# Substitutions in a minibinder against a LuxR-type helix-turn-helix domain

The binder covered a patch of helices and a connecting loop, where two exposed phenylalanines lay among threonines, a leucine, a histidine and flanking arginines. This surface belongs to an HTH luxR-type domain-containing protein from Alteromonadaceae.

Target sequence: MSTVNDNSTEKCVSALSKREHQVMEYVVMGLSNKLIARELFLTERTIKFHCSNIYRKLCIKNRASLALFAKQSGLITGAERAA

Starting minibinder, 63 residues: SRFRREAREALEELFRFARRNGLSPSEVLERYYEMRDRMASSKRQKYQMGDILEPLFEAYLDQ

In silico complex, binder last:
Amino acid sequence: MSTVNDNSTEKCVSALSKREHQVMEYVVMGLSNKLIARELFLTERTIKFHCSNIYRKLCIKNRASLALFAKQSGLITGAERAA
Amino acid sequence: SRFRREAREALEELFRFARRNGLSPSEVLERYYEMRDRMASSKRQKYQMGDILEPLFEAYLDQ
Repeated sequence: MSTVNDNSTEKCVSALSKREHQVMEYVVMGLSNKLIARELFLTERTIKFHCSNIYRKLCIKNRASLALFAKQSGLITGAERAA
Repeated sequence: SRFRREAREALEELFRFARRNGLSPSEVLERYYEMRDRMASSKRQKYQMGDILEPLFEAYLDQ
């Protein structure tokens, strides 16, 4: 009965915009901001802006913490390899 | 090209509207994505709009 954080985690992830969710998925896959920008037809500055919002909304500090958060929350759905 | 000119005009108008109305950068990007969904039908056009967006959004973030 210590699953309270599961519901809170899902609520935090659902607070992300559609674009923020796409960016988060690529960050978790290990893509650099440059590559993410290319994939989404954006710029690195715009990707940095989305990442800042993601970190704030998920209450985490940085890219490494996001990867850990995704692993612990089960957000990684594929067997993708980081380049 | 005609697409690049129309996109530039639309994006410049978006940023004038945003400054006049005090939109947050997030609100500006949401309107940008809606505009891109309406106007761009190819990867090339999406890249062209991103190229136009970049300096406008940079200036908006720095103010």

The binder's second helix laid P25 and L29 against target F49, while its S26 and Y33 hydrogen-bonded to target N53 and H50, respectively. Its third helix ran from F41 and T43 in the target loop to target R45 and F49.

All structures and binding changes here were predicted by computer, with nothing measured at the bench. Each round began from the parent, the best design up to that point.

## Round 1: Y32I

The substitution modeled here was Y32I, and it appeared to impair binding. In the parent, Y32 on helix 2 only grazed target L42, yet the variant could not be placed reliably on the target. So slight a contact did not explain the loss, and Y32 stayed.

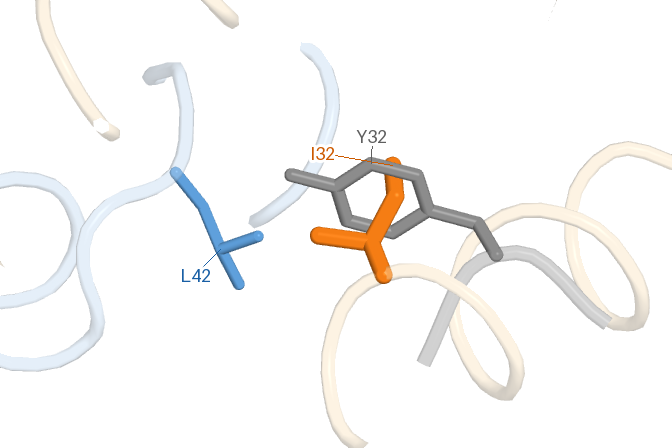
Binder Y32I beside target L42, with the old side chain gray, the new one orange and the target blue. These views use one predicted model apiece and draw its polar contacts as dashes; some don't hold up in repeat predictions, and the text doesn't count them.

## Round 2: Y32M and K43N

The sequence containing Y32M and K43N was predicted to bind more loosely and was dropped. Binder K43, on helix 3, had rested against target F41, and the variant had no dependable pose. Asparagine lacks lysine's long hydrocarbon stem, but either substitution could have been responsible.

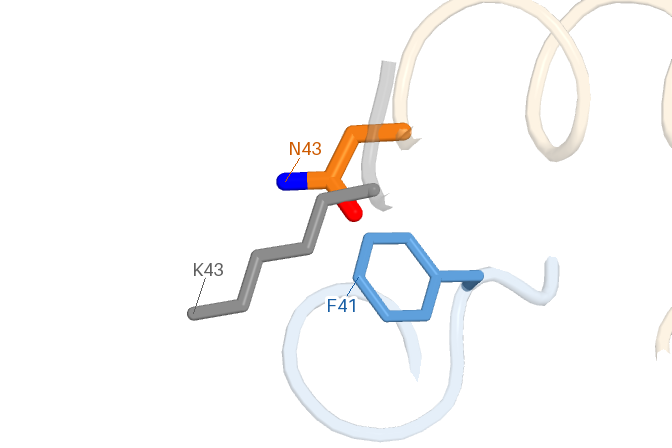
Binder K43N beside target F41.

## Round 3: L61K

L61K came back as probably neutral for predicted affinity. Leucine on helix 3 had touched target R45 and F49, whereas lysine kept only F49. Its stem may have stood in for leucine well enough, but with no gain the parent was retained.

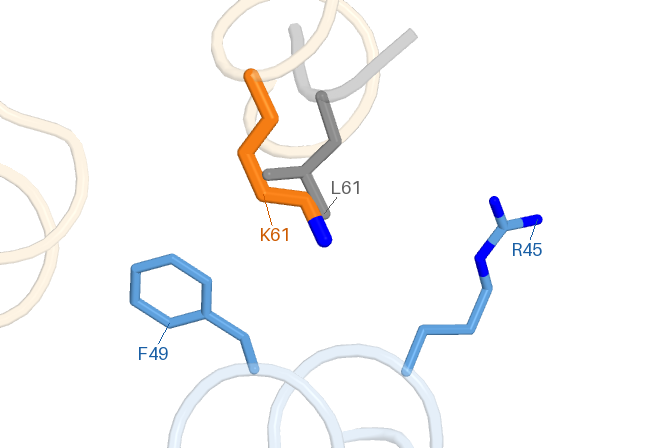
Binder L61K with target R45 and F49.

## Round 4: G50L

When G50L was modeled, it appeared to enhance binding. Glycine on helix 3 had scarcely reached target F41 and T43, while leucine packed against both and against L42. The added side chain probably filled a gap over the loop and buried nonpolar surface. This variant became the parent.

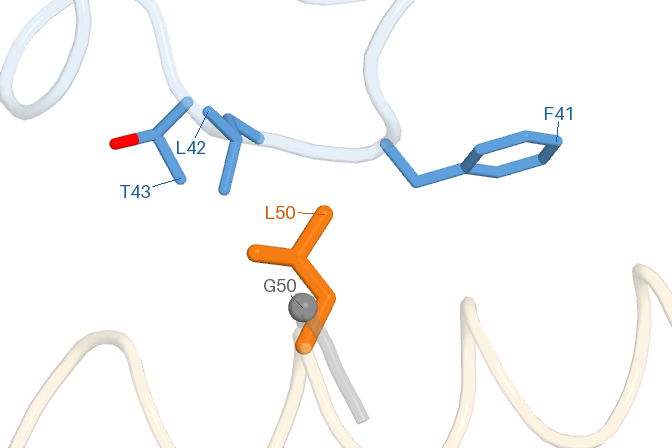
Binder G50L with target F41, L42 and T43.

## Round 5: Y47D and E58Q

With Y47D and E58Q, the binder was predicted to hold the target far more loosely. On helix 3, Y47 had leaned on target F41 and E58 had just brushed target R45. No reliable complex emerged, and the pair was discarded. Putting a carboxylate beside phenylalanine was a plausible cause, though it was not isolated here.

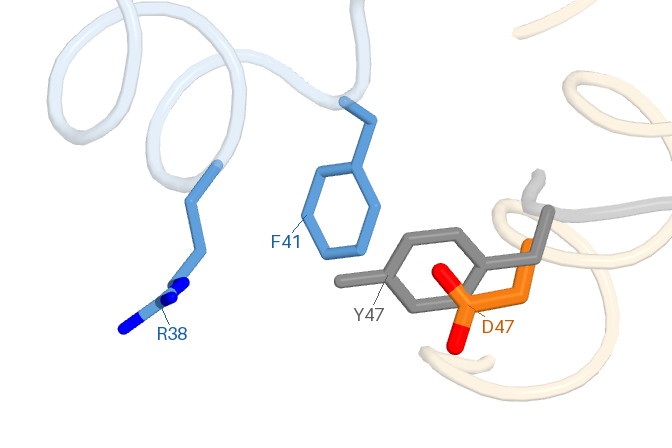
Binder Y47D with target R38 and F41.

## Round 6: R36F and L61I

R36F with L61I registered as a predicted affinity gain. On helix 2, R36 had hydrogen-bonded to the target backbone at L40 and F41, but sat near the like charge of target R19. Phenylalanine gave up those bonds and packed against F41, presumably also relieving repulsion.

Binder I61 kept target R45 but lost F49, and binder F57 gained contact with target T46. Both substitutions entered the parent, their separate contributions unknown.

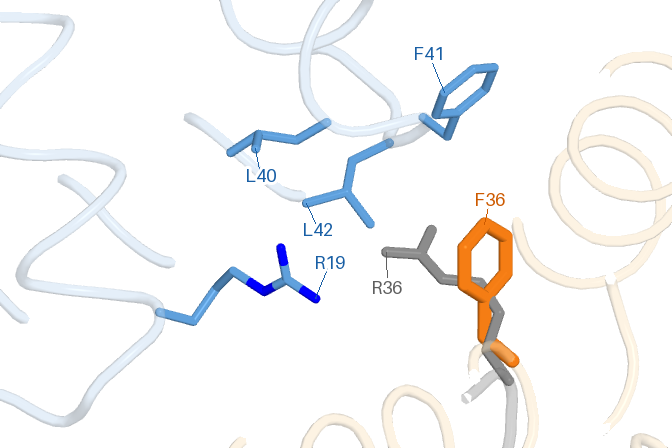
Binder R36F with target R19, L40, F41 and L42.

## Round 7: F36I and E54T

Modeled together, F36I and E54T appeared to impair binding severely and were not kept. Binder F36 had met target F41, and E54 on helix 3 had met target T43. The variant found no trustworthy placement. Both replacements are shorter and branch near the backbone, which may have cost reach or helix stability.

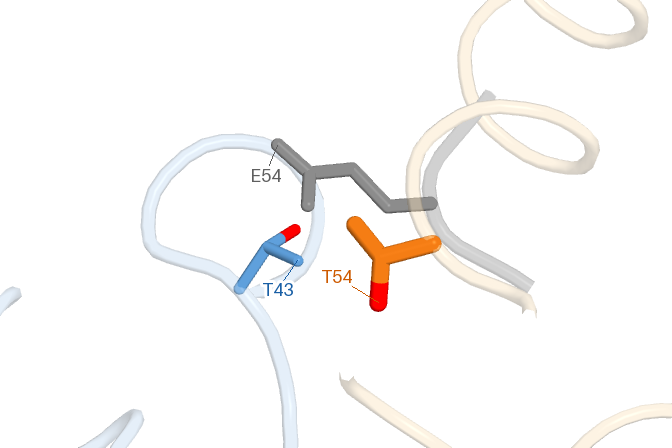
Binder E54T beside target T43, with the variant laid onto the parent's pose.

## Round 8: F57H

The sequence containing F57H bound far more loosely in the prediction. F57 on helix 3 had covered target T46 and F49, and with histidine the binder's position became uncertain. A smaller, more polar ring probably suited this largely nonpolar patch poorly, and F57 remained.

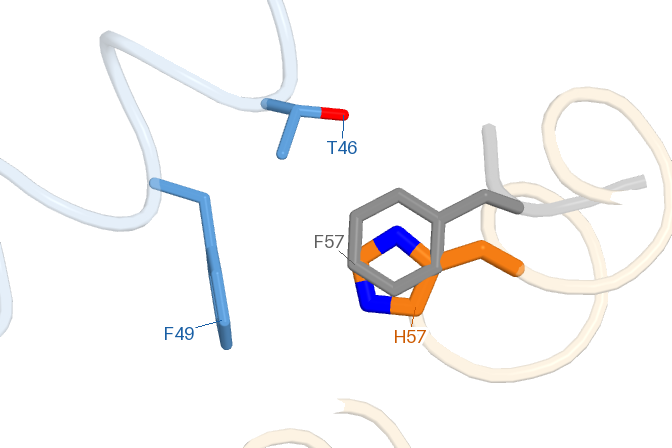
Binder F57H with target T46 and F49.

## Round 9: Y47E

Y47E was flagged for a large predicted affinity loss and rejected. Tyrosine had lain against target F41, and glutamate gave no credible complex. This time position 47 changed alone, supporting the inference that an acidic side chain could not replace the ring.

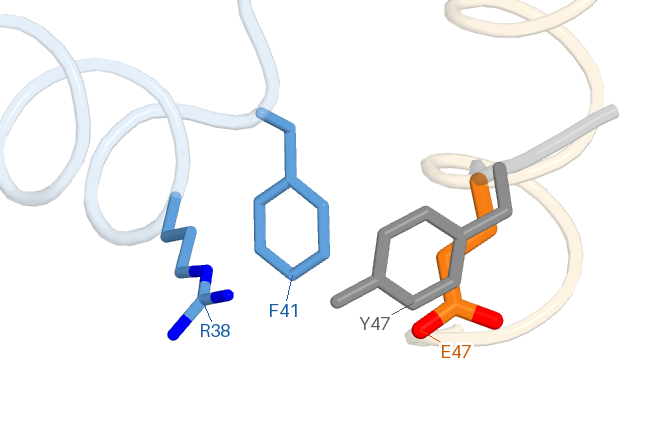
Binder Y47E with target R38 and F41.

## Round 10: E54I

In the model, E54I appeared to weaken binding greatly. Isoleucine touched target T43 as glutamate had, while binder F57 lost target T46. These small differences did not account for so large an effect. The parent kept E54.

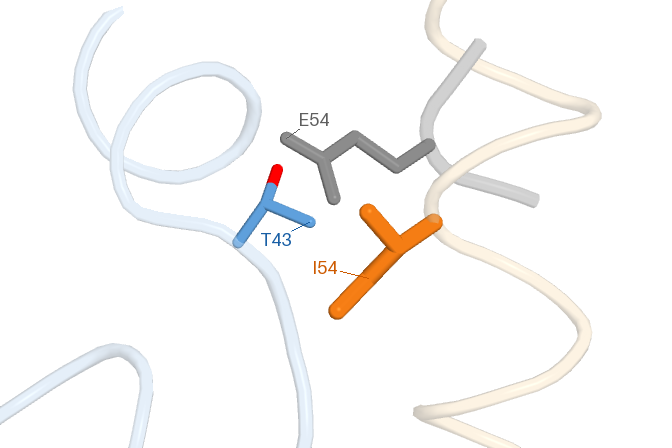
Binder E54I beside target T43.

## Round 11: F36Y and K46I

The design carrying F36Y and K46I was expected to bind much more loosely and was set aside. Binder F36 and K46, the latter on helix 3, had both pressed on target F41. Without a reliable pose, an awkwardly buried hydroxyl and the loss of lysine's reach both remained possible explanations.

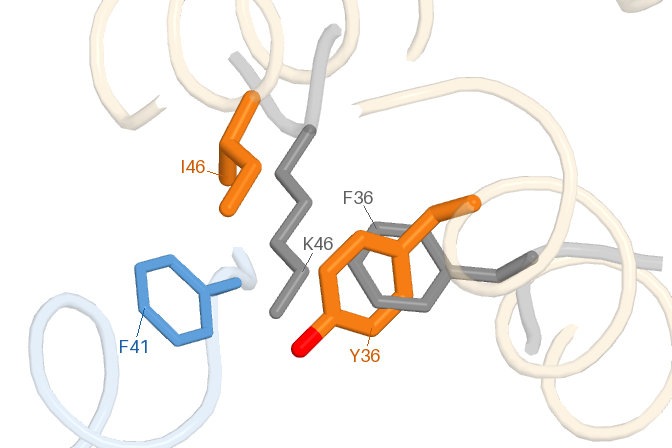
Binder F36Y and K46I around target F41.

## Round 12: F57V

For F57V, the prediction was a steep fall in affinity. Valine only skimmed target T43 and T46 and no longer reached F49. Binder Y32 gained packing on target L42, but binder S26 lost its hydrogen bond to target N53, and binder Y33 its packing on target H50. Removing the ring seemed to shift the wider interface, and the parent stood.

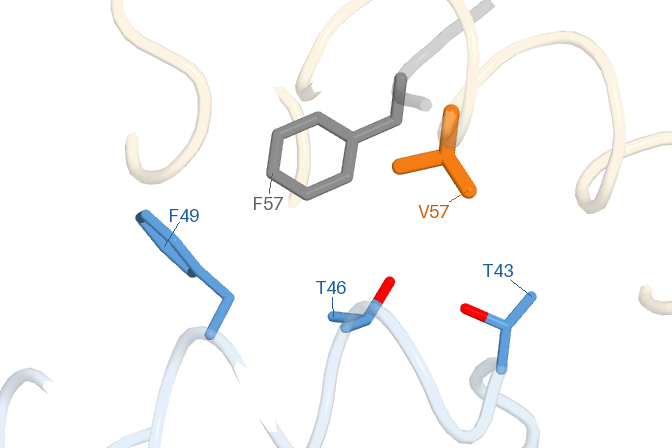
Binder F57V with target T43, T46 and F49.

## Round 13: E58D and I61L

The pair modeled here was E58D and I61L, and it appeared to enhance binding greatly. Aspartate kept the salt bridge that the parent's glutamate made with target R45. The restored leucine touched R45 and regained target F49, although binder F57 lost target T46.

A shorter acid may have held the charge pair with less flexibility, and leucine generally suits a helix better than isoleucine. Neither was tested alone, and both passed into the parent.

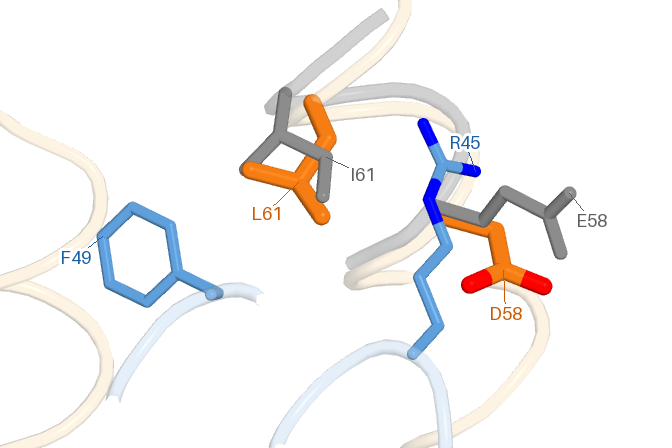
Binder E58D and I61L with target R45 and F49.

## Round 14: F36W and L50Y

The sequence containing F36W and L50Y was computed to bind far more loosely and was abandoned. Binder F36 had contacted target F41, and binder L50 both F41 and L42. The variant had no convincing pose, perhaps because the larger rings overcrowded the loop.

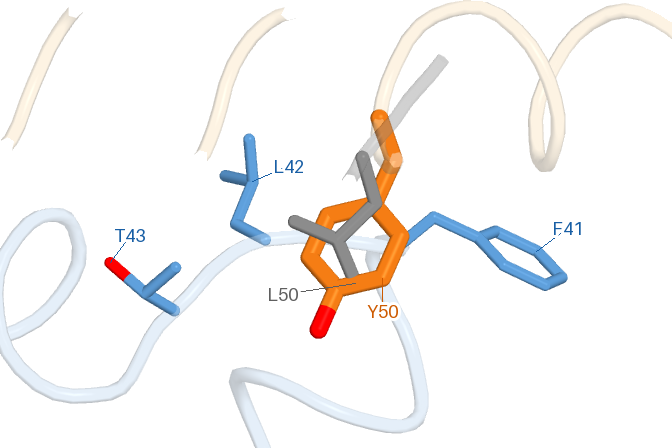
Binder L50Y with target F41, L42 and T43.

## Round 15: K46R and F57Y

K46R with F57Y signaled a large loss of predicted affinity. Binder K46 had rested on target F41 and binder F57 on target F49. Although charge and aromaticity were conserved, the variant could not be positioned with confidence. Either the broader guanidinium or the added hydroxyl may have fitted badly, and neither was adopted.

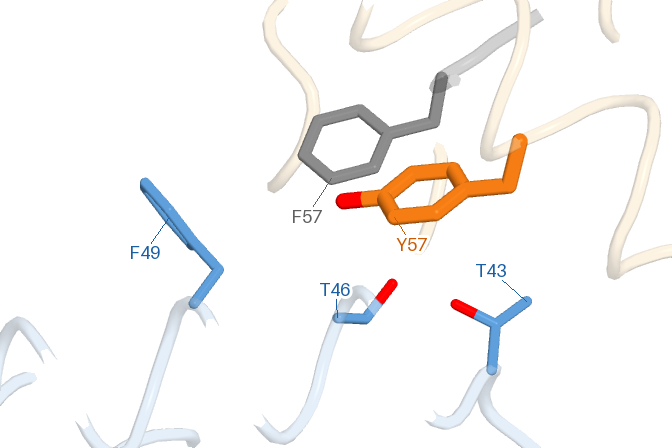
Binder F57Y with target T43, T46 and F49.

## Round 16: L50I

Modeled alone, L50I appeared to impair binding sharply. Isoleucine held on to target F41 but lost L42. Since these side chains are isomers, shape probably mattered more than hydrophobicity alone, and leucine stayed.

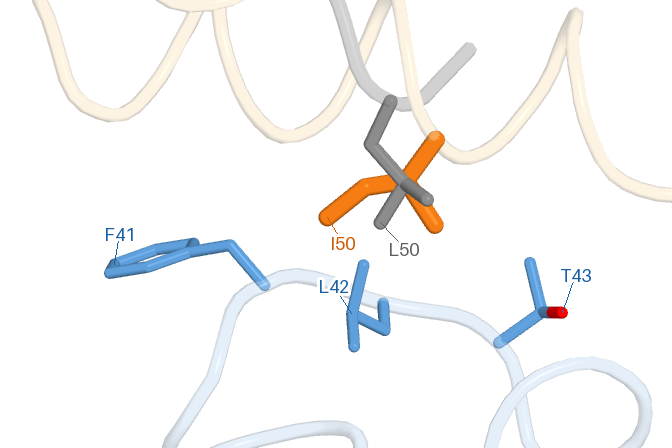
Binder L50I with target F41, L42 and T43.

## Round 17: Y47R and D58E

With Y47R and D58E, predicted binding was far looser, and the parent was retained. Binder Y47 had packed against target F41 and binder D58 had paired with target R45. The variant yielded no dependable complex, and losing the ring could not be separated from lengthening the acid.

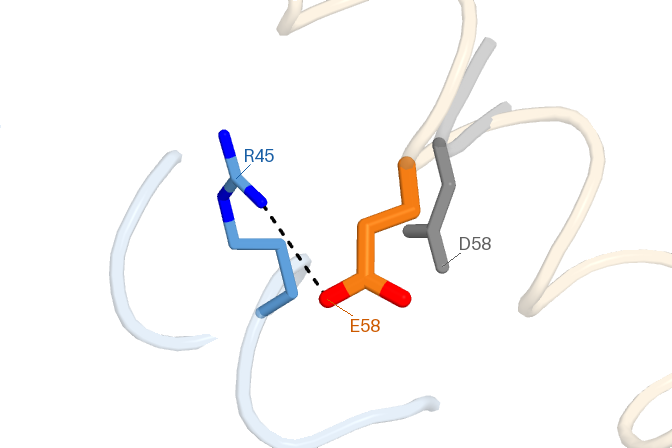
Binder D58E beside target R45.

## The resulting design

The best design came from round 13 and was predicted to bind far better than the start. It carried R36F, G50L and E58D, with position 61 back at leucine.

Final sequence: SRFRREAREALEELFRFARRNGLSPSEVLERYYEMFDRMASSKRQKYQMLDILEPLFDAYLDQ

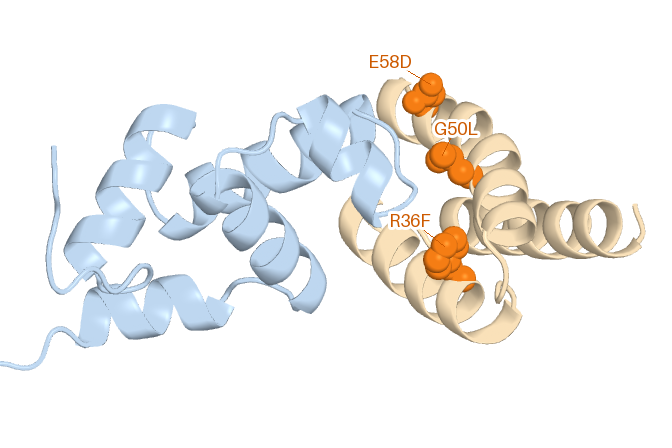
The final complex, with the target pale blue, the binder pale orange and side chains that differ from the start as orange spheres.

## What this target wants from a binder

The predictions favored a close nonpolar fit around target F41, supplied by binder F36, Y47, L50 and probably the stem of K46, with L50 also reaching target L42. At target F49 they favored phenylalanine at binder position 57, alongside P25, L29 and L61. Target R45 was best served by nearby acids, with binder D58 and D62 forming salt bridges in the final model. Binder S26 and Y33 provided hydrogen bonds to target N53 and H50, though neither was varied.

On the binder, the predictions argued against charge at 47, smaller or more polar residues at 57, and isoleucine at 32, 50 or 54, where tyrosine, leucine and glutamate fared better. Enlarging 36 and 50 together was also disfavored. Nonpolar surface seemed to help only where its shape matched the target.